The target is a helix-turn-helix transcriptional regulator from a Saprospiraceae bacterium, possibly a single domain of the full protein. Its binding site consists of a short loop and nearby helices rich in charged side chains.

Target sequence: MQDYNNLINQLKARKEELSLTQEQIADRMQTERVRVNELFSPKKTNMTVKTLLKLCKALNVTIQINPNSTKSSLT

Starting antibody Fv, numbered sequentially along each chain: VH: QVQLVQSGAEVKKPGSSVKVSCKASGGTFSNYTISWVRQAPGQGLEWMGGIFPGDGSTNYAQKFQGRVTITADESTSTAYMELSSLRSEDTAVYYCARPHEEYSVNQYDVWGKGTTVTVSS VL: QSVLTQPPSVSAAPGQKVTISCSGSSSNIGFYYVSWYQQLPGTAPKLLIYDDDDRPSGIPDRFSGSKSGTSATLGITGLQTGDEADYYCGTPQEGQRGAVVFGGGTKLTVL

Predicted complex (target, then binder):
């Protein structure tokens, strides 16, 4: 749950940085404003990867996967 | 399980109006945009407008702005499209459609069977 | 006229493969997901492909979608006579939520 909340908070911060309203995000995502409001609601605890990617596109960001540090096995 | 049932065929004179109904069954009516698409004989598909019943907001194609009115009645789960000042080029099949709950509002998974409107003198 | 350009017709023999193109711009195909619709003679359109390359339940995998830049392609393999239909691509229109800009349509003939 913490990782989900951290992700959503970053998306909220990006929304504020762009000065976008929920209605403008809904237009970019081609969904209803009420659904955008739900995505940012504190009660929301998950979303599909597809929905997340659409939200990221609307906020002009991408998701990058960074490997954790691993111990080298080659010595 | 979601179905859209449209009213029957209409024959109209130029200058009159037509009101086509689209009754939804299955699913939650207020959660989905209902869109209207027409197709003149031998022609392609043309979006006219739509309504989100949850808040009553509407969008209309510029071509039809001022002639089309789209409404919804949540108590009967029915959307309506009214086209006024009819002309012969308004002769077409009129479809209602809506997205599946997980699709974008422009990706119409459920379609009515169409309502033929003929405008002739 | 449509801002999405499709060839007016294509044809191929049963069992063959055909592709149908849909050309647009960076403001439509380049930004939004593309959908494809099949319209059999005398029937309502049916959604074949959504989100560029996904199939609704019940659509066989011989139907496929793809996109490159500002162009989208519907592919149909193992053609059957029952595939004779009109095919339309569609995208949203910026600033008009729920709108679909349809391509002009492509008539597929299976010879």
């Amino acid at each position: 749950m913490q990782d989900y909340n951290n992700l959503i908070n970053q998306l909220k911060a990006r929304k504020e940085e762009l000065s976008l309203t929920q209605e403008q995000i809904a237009d970019r995502m081609q969904t209803e404003r009420v659904r955008v409001n739900e995505l940012f609601s504190p009660k929301k605890t998950n979303m599909t990867v597809k929905t997340l990617l659409k939200l990221c596109k609307a906020l002009n960001v991408t998701i990058q996967i960074n490997p954790n540090s691993t111990k080298s096995s080659l010595t | 399980q979601v179905q859209l049932v449209q009213s029957g065929a209409e024959v109209k004179k130029p200058g009159s109006s037509v009101k086509v109904s689209c009754k939804a069954s299955g699913g939650t009516f207020s959660n989905y945009t209902i869109s209207w698409v027409r197709q003149a004989p031998g022609q392609g598909l043309e979006w006219m407008g739509g309504i989100f019943p949850g808040d009553g907001s509407t969008n209309y194609a510029q071509k039809f702005q001022g002639r089309v009115t789209i409404t919804a009645d949540e108590s009967t789960s029915t959307a309506y499209m009214e086209l006024s000042s009819l002309r012969s080029e308004d002769t077409a099949v009129y479809y209602c459609a809506r997205p599946h709950e997980e699709y974008s509002v422009n990706q119409y998974d459920v379609w009515g069977k169409g309502t033929t409107v003929t405008v002739s003198s | 006229q449509s801002v999405l350009t499709q060839p007016p017709s294509v044809s191929a023999a049963p069992g063959q493969k055909v592709t149908i193109s849909c050309s647009g711009s960076s403001s439509n195909i380049g930004f939004y997901y593309v959908s494809w619709y099949q319209q059999l003679p005398g029937t309502a359109p049916k959604l074949l492909i959504y989100d560029d390359d996904d199939r609704p339940s019940g659509i066989p995998d011989r139907f496929s979608g793809s996109k490159s830049g500002t162009s989208a392609t519907l592919g149909i393999t193992g053609l059957q006579t029952g595939d004779e239909a009109d095919y339309y691509c569609g995208t949203p229109q910026e600033g008009q939520r729920g709108a679909v800009v349809f391509g002009g349509g492509t008539k597929l003939t299976v010879l």

The target's loop, Q30–T31–E32, lay between helical stretches bearing D27 and R28 on one side and V34 and R35 on the other. Another helix presented K50, K54 and K57. All structures and binding outcomes here were computed, not measured. Each variant was compared with the parent, the best design up to that point.

## Light-chain Y32N

Y32 in CDR-L1 packed against target Q30. Mutation to asparagine gave a predicted loss, and the complex could not be modelled reliably. The short amide probably could not replace the ring's broad packing surface.

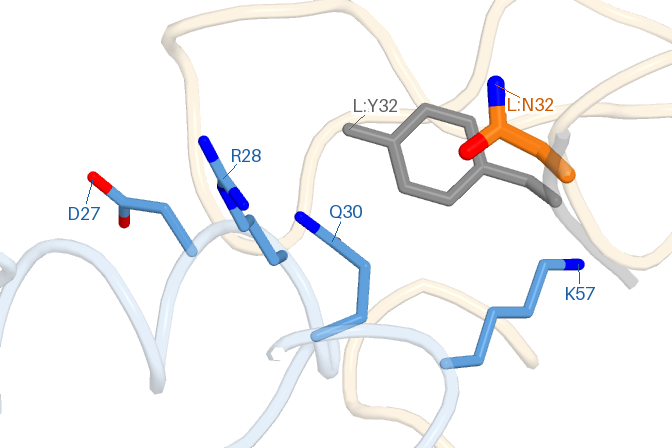
Light-chain Y32N near target D27, R28, Q30 and K57, with the old side chain gray, the new one orange and target residues blue. The close-ups each come from a single predicted structure, whose polar contacts are dashed; the text follows the consensus of the predictions, so the two can differ.

## Light-chain D51K

D51 in CDR-L2 formed salt bridges with target K50 and K54. Reversing its charge caused a large predicted loss and left the binding geometry uncertain. A lysine facing two lysines would be expected to turn attraction into repulsion.

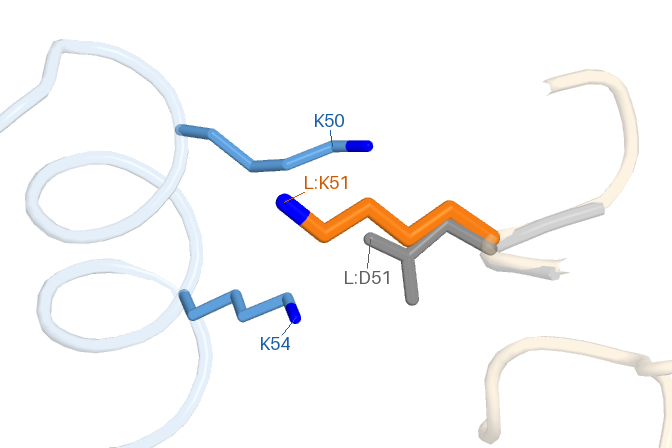
Light-chain D51K, overlaid on the parent's pose, with target K50 and K54.

## Heavy-chain V105P

V105 in CDR-H3 packed along target Q30, T31 and E32 and made a backbone-to-backbone hydrogen bond with Q30. The predicted loss with proline was large, and no dependable pose emerged. Proline lacks an amide hydrogen and restricts the backbone, so it may have disrupted this pairing.

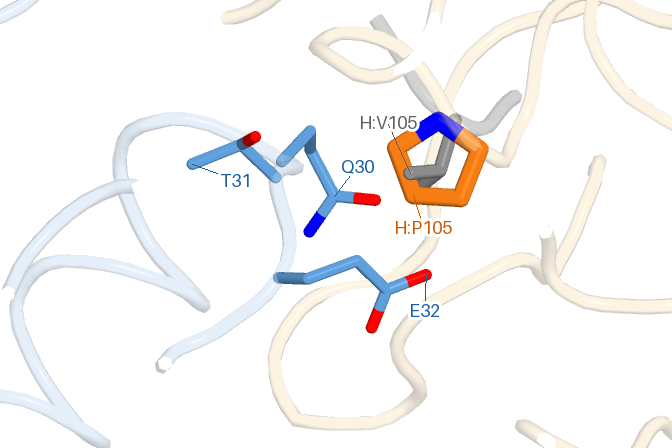
Heavy-chain V105P beside target Q30, T31 and E32.

## Heavy-chain S104P

The neighboring S104 hydrogen-bonded to target K54. Proline here also brought a predicted loss, with no trustworthy placement of the antibody. It removed a hydroxyl and may have forced CDR-H3 into a less suitable shape.

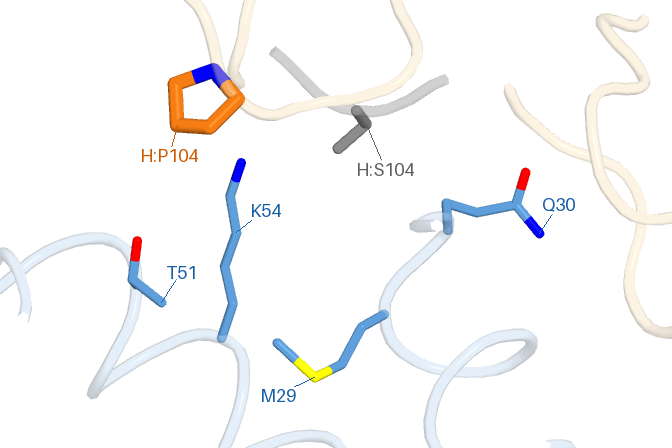
Heavy-chain S104P, overlaid on the parent's pose, with target M29, Q30, T51 and K54.

## Light-chain G98A

G98 in CDR-L3 hydrogen-bonded through its backbone to target Q30. Alanine produced a predicted gain, and this variant became the parent. The same bond persisted, so the contacts did not explain the gain; alanine may have steadied the loop by limiting its flexibility.

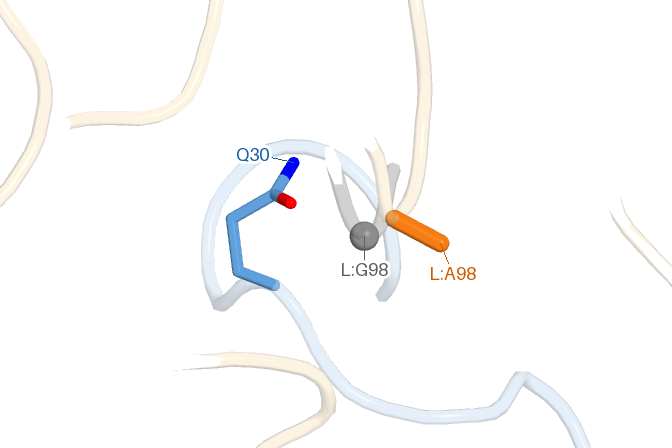
Light-chain G98A beside target Q30.

## Heavy-chain Y103H

In the new parent, Y103 of CDR-H3 packed against target R35, L39 and T51, hydrogen-bonded to K44, and bonded through its backbone to T31. A large predicted loss followed its replacement by histidine. The pose became uncertain, perhaps because the smaller, more polar ring could not span the same surface.

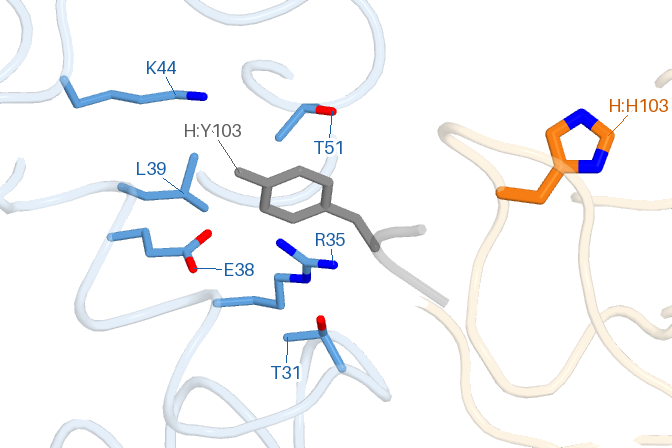
Heavy-chain Y103H, overlaid on the parent's pose, with target T31, R35, E38, L39, K44 and T51.

## Heavy-chain F52H

F52 in CDR-H2 rested against target E32 and V34. Histidine incurred a large predicted loss and yielded no reliable model of the complex. Its polar ring was probably a poor partner for valine and the nonpolar stem of glutamate.

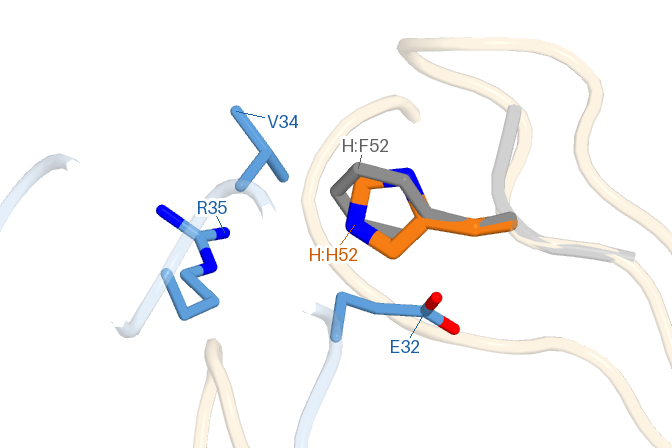
Heavy-chain F52H, overlaid on the parent's pose, with target E32, V34 and R35.

## Light-chain Y33A

Y33 in CDR-L1 lay against target K54 and K57. Trimming it to alanine left predicted binding essentially unchanged, and the parent was retained. Alanine made no lasting contact, but light-chain F31 now packed against K57, possibly compensating for the missing ring.

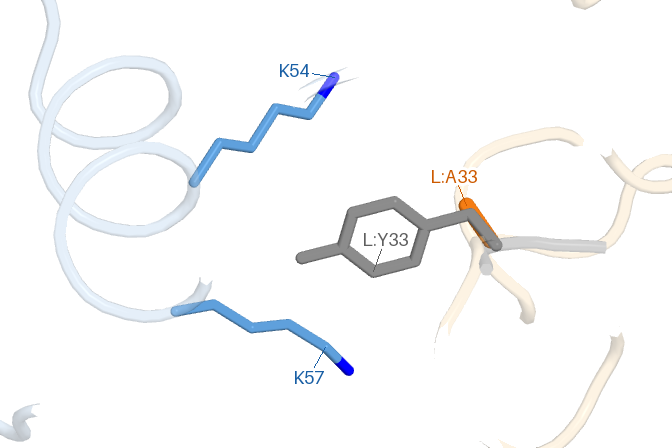
Light-chain Y33A near target K54 and K57.

## Heavy-chain F52S

This mutation exchanged the ring lying on target E32 and V34 for serine. The result was a predicted loss. Serine hydrogen-bonded to E32, which may explain why it fared less poorly than histidine, but the bond apparently could not replace the nonpolar packing.

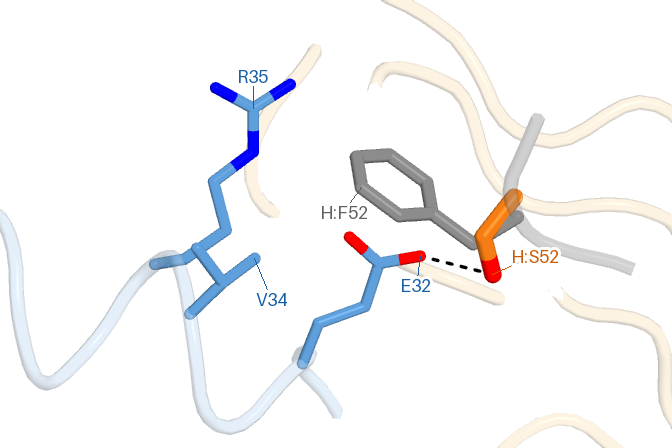
Heavy-chain F52S near target E32, V34 and R35.

## Light-chain P92V

P92 in CDR-L3 packed against target Q30. Substituting valine led to a predicted loss. Valine still touched Q30, but heavy-chain Y103 lost its packing on target T51, and light-chain Y32 and R97 lost hydrogen bonds to target D27 and the T31 backbone, respectively. The branched side chain may have displaced its neighbors.

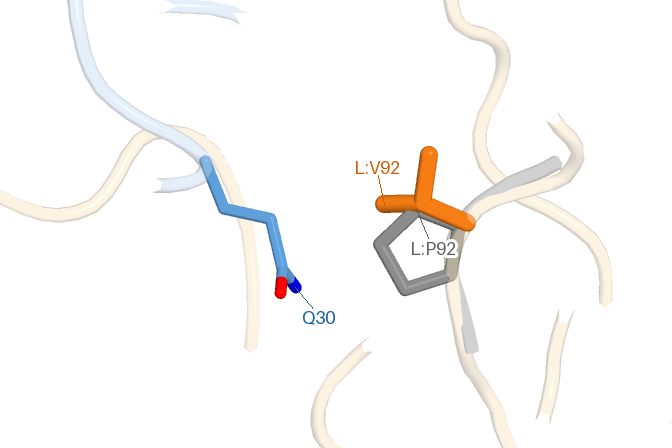
Light-chain P92V beside target Q30.

## Heavy-chain N106S

N106 in CDR-H3 hydrogen-bonded to target Q30. Shortening it to serine registered as a predicted loss. Serine kept no consistent contact with the target, presumably because its hydroxyl could not reach as far as the amide.

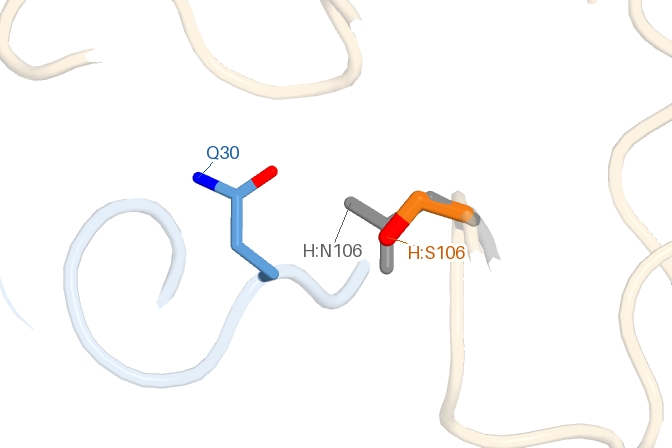
Heavy-chain N106S near target Q30.

## Light-chain Y32R

In this parent, Y32 hydrogen-bonded to target D27 and packed against R28 and Q30. Arginine, like asparagine earlier, gave a predicted loss. It only grazed those three residues, and light-chain F31 lost its packing on R28, although light-chain R97 gained packing on Q30. Together, the two mutations suggested that the aromatic ring mattered more than polarity or a charge complementary to D27.

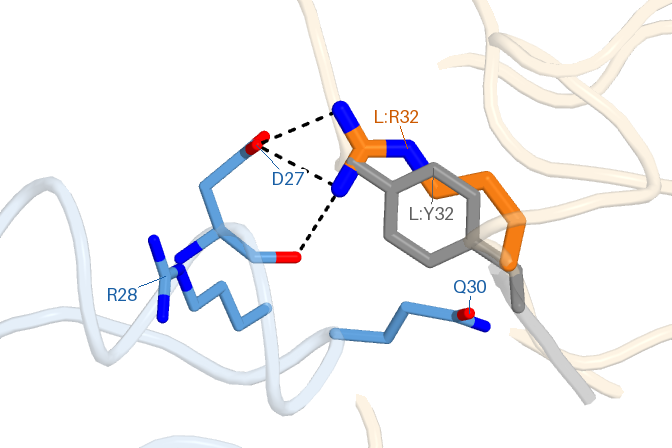
Light-chain Y32R near target D27, R28 and Q30.

## Heavy-chain Y103T

Threonine replaced the tyrosine that reached target T31, R35, L39, K44 and T51. This too was a predicted loss. Threonine held no stable contact, and a new backbone hydrogen bond from light-chain R97 to target D27 did not compensate. As with histidine, the position seemed to need tyrosine's size and reach.

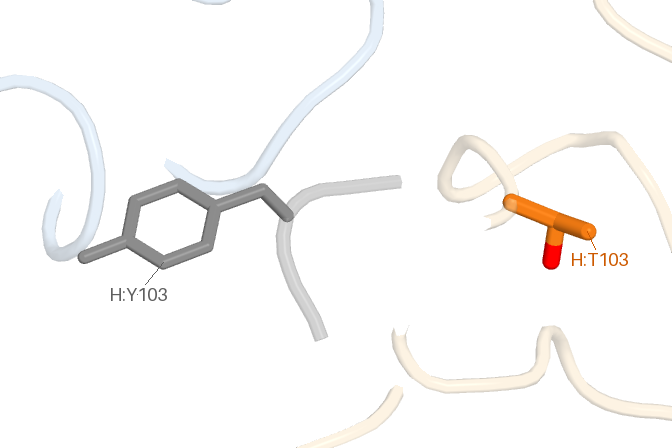
Heavy-chain Y103T, with the parent overlaid on the variant's pose and no target residue close enough to draw.

## Light-chain P92G

Here the proline packing against target Q30 was replaced by glycine. A predicted gain resulted, and the mutation joined light-chain G98A in the parent. Glycine scarcely contacted Q30, so direct packing could not account for the gain. Considered alongside valine, it suggested that extra room or backbone freedom helped the surrounding loops settle.

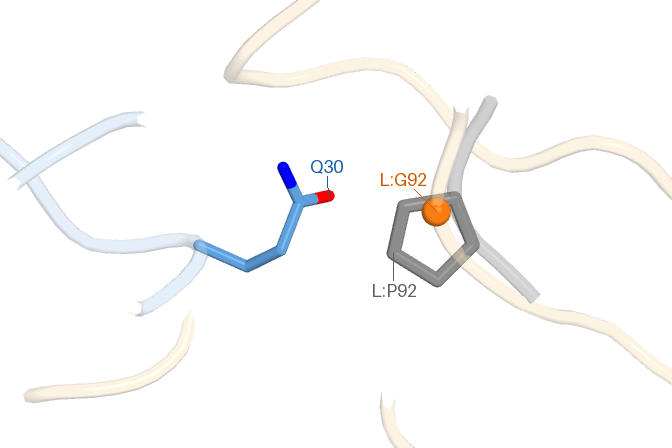
Light-chain P92G near target Q30.

## Heavy-chain S104Y

By this stage, S104 only brushed target Q30 and T31. Tyrosine delivered a predicted gain and was carried forward. It hydrogen-bonded to target K50, while heavy-chain Y103 shifted from target R35 and L39 to pack on M29 and T31 and hydrogen-bond to the M29 backbone. Heavy-chain E101 lost a salt bridge with target K54. The longer reach and the repacking probably outweighed these losses, without the backbone restriction of proline.

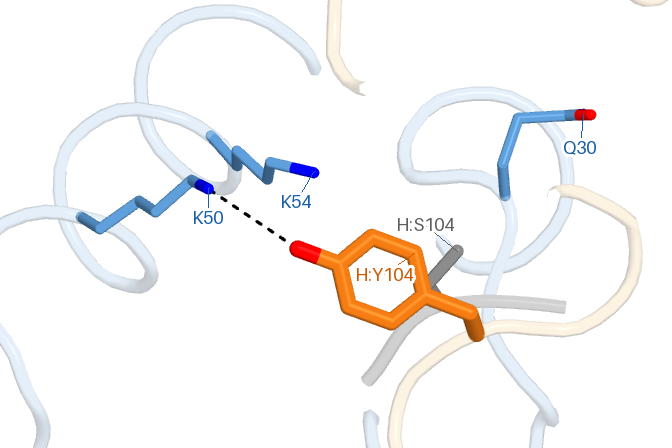
Heavy-chain S104Y near target Q30, K50 and K54.

## What the target favors

The best design combined light-chain G98A + P92G with heavy-chain S104Y. It showed a large predicted gain over the start, with moderate confidence in the modelled interface.

Final sequence: VH: QVQLVQSGAEVKKPGSSVKVSCKASGGTFSNYTISWVRQAPGQGLEWMGGIFPGDGSTNYAQKFQGRVTITADESTSTAYMELSSLRSEDTAVYYCARPHEEYYVNQYDVWGKGTTVTVSS VL: QSVLTQPPSVSAAPGQKVTISCSGSSSNIGFYYVSWYQQLPGTAPKLLIYDDDDRPSGIPDRFSGSKSGTSATLGITGLQTGDEADYYCGTGQEGQRAAVVFGGGTKLTVL

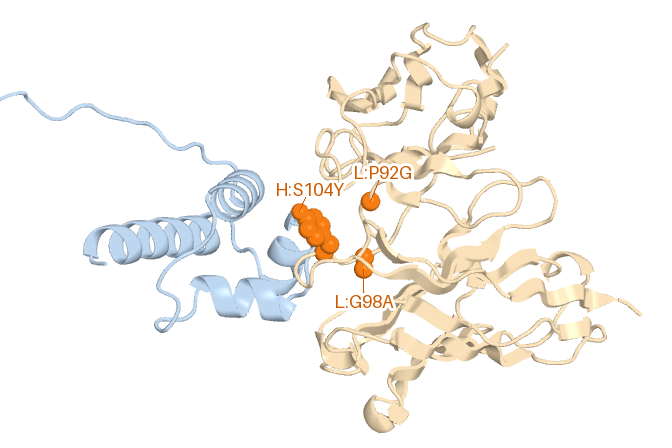
The final complex, with the target pale blue, the binder pale orange and side chains that differ from the start as orange spheres.

The predictions favor surrounding the target's Q30–E32 loop with backbone pairing and packing from heavy-chain V105, a hydrogen-bonding amide at heavy-chain N106, and tyrosines at heavy-chain 103 and light-chain 32. Target E32 and V34 suit the nonpolar ring of heavy-chain F52. Target K50 and K54 call for the negative charge of light-chain D51, with heavy-chain Y104 also reaching K50. On the light chain, glycine is preferred at 92 and alanine at 98, while the Y33 ring appears dispensable.

The predictions disfavor positive charge facing the target's lysines, proline at heavy-chain 104 or 105, valine at light-chain 92, a shorter side chain at heavy-chain 106, and smaller or more polar replacements for heavy-chain F52 and Y103 or light-chain Y32.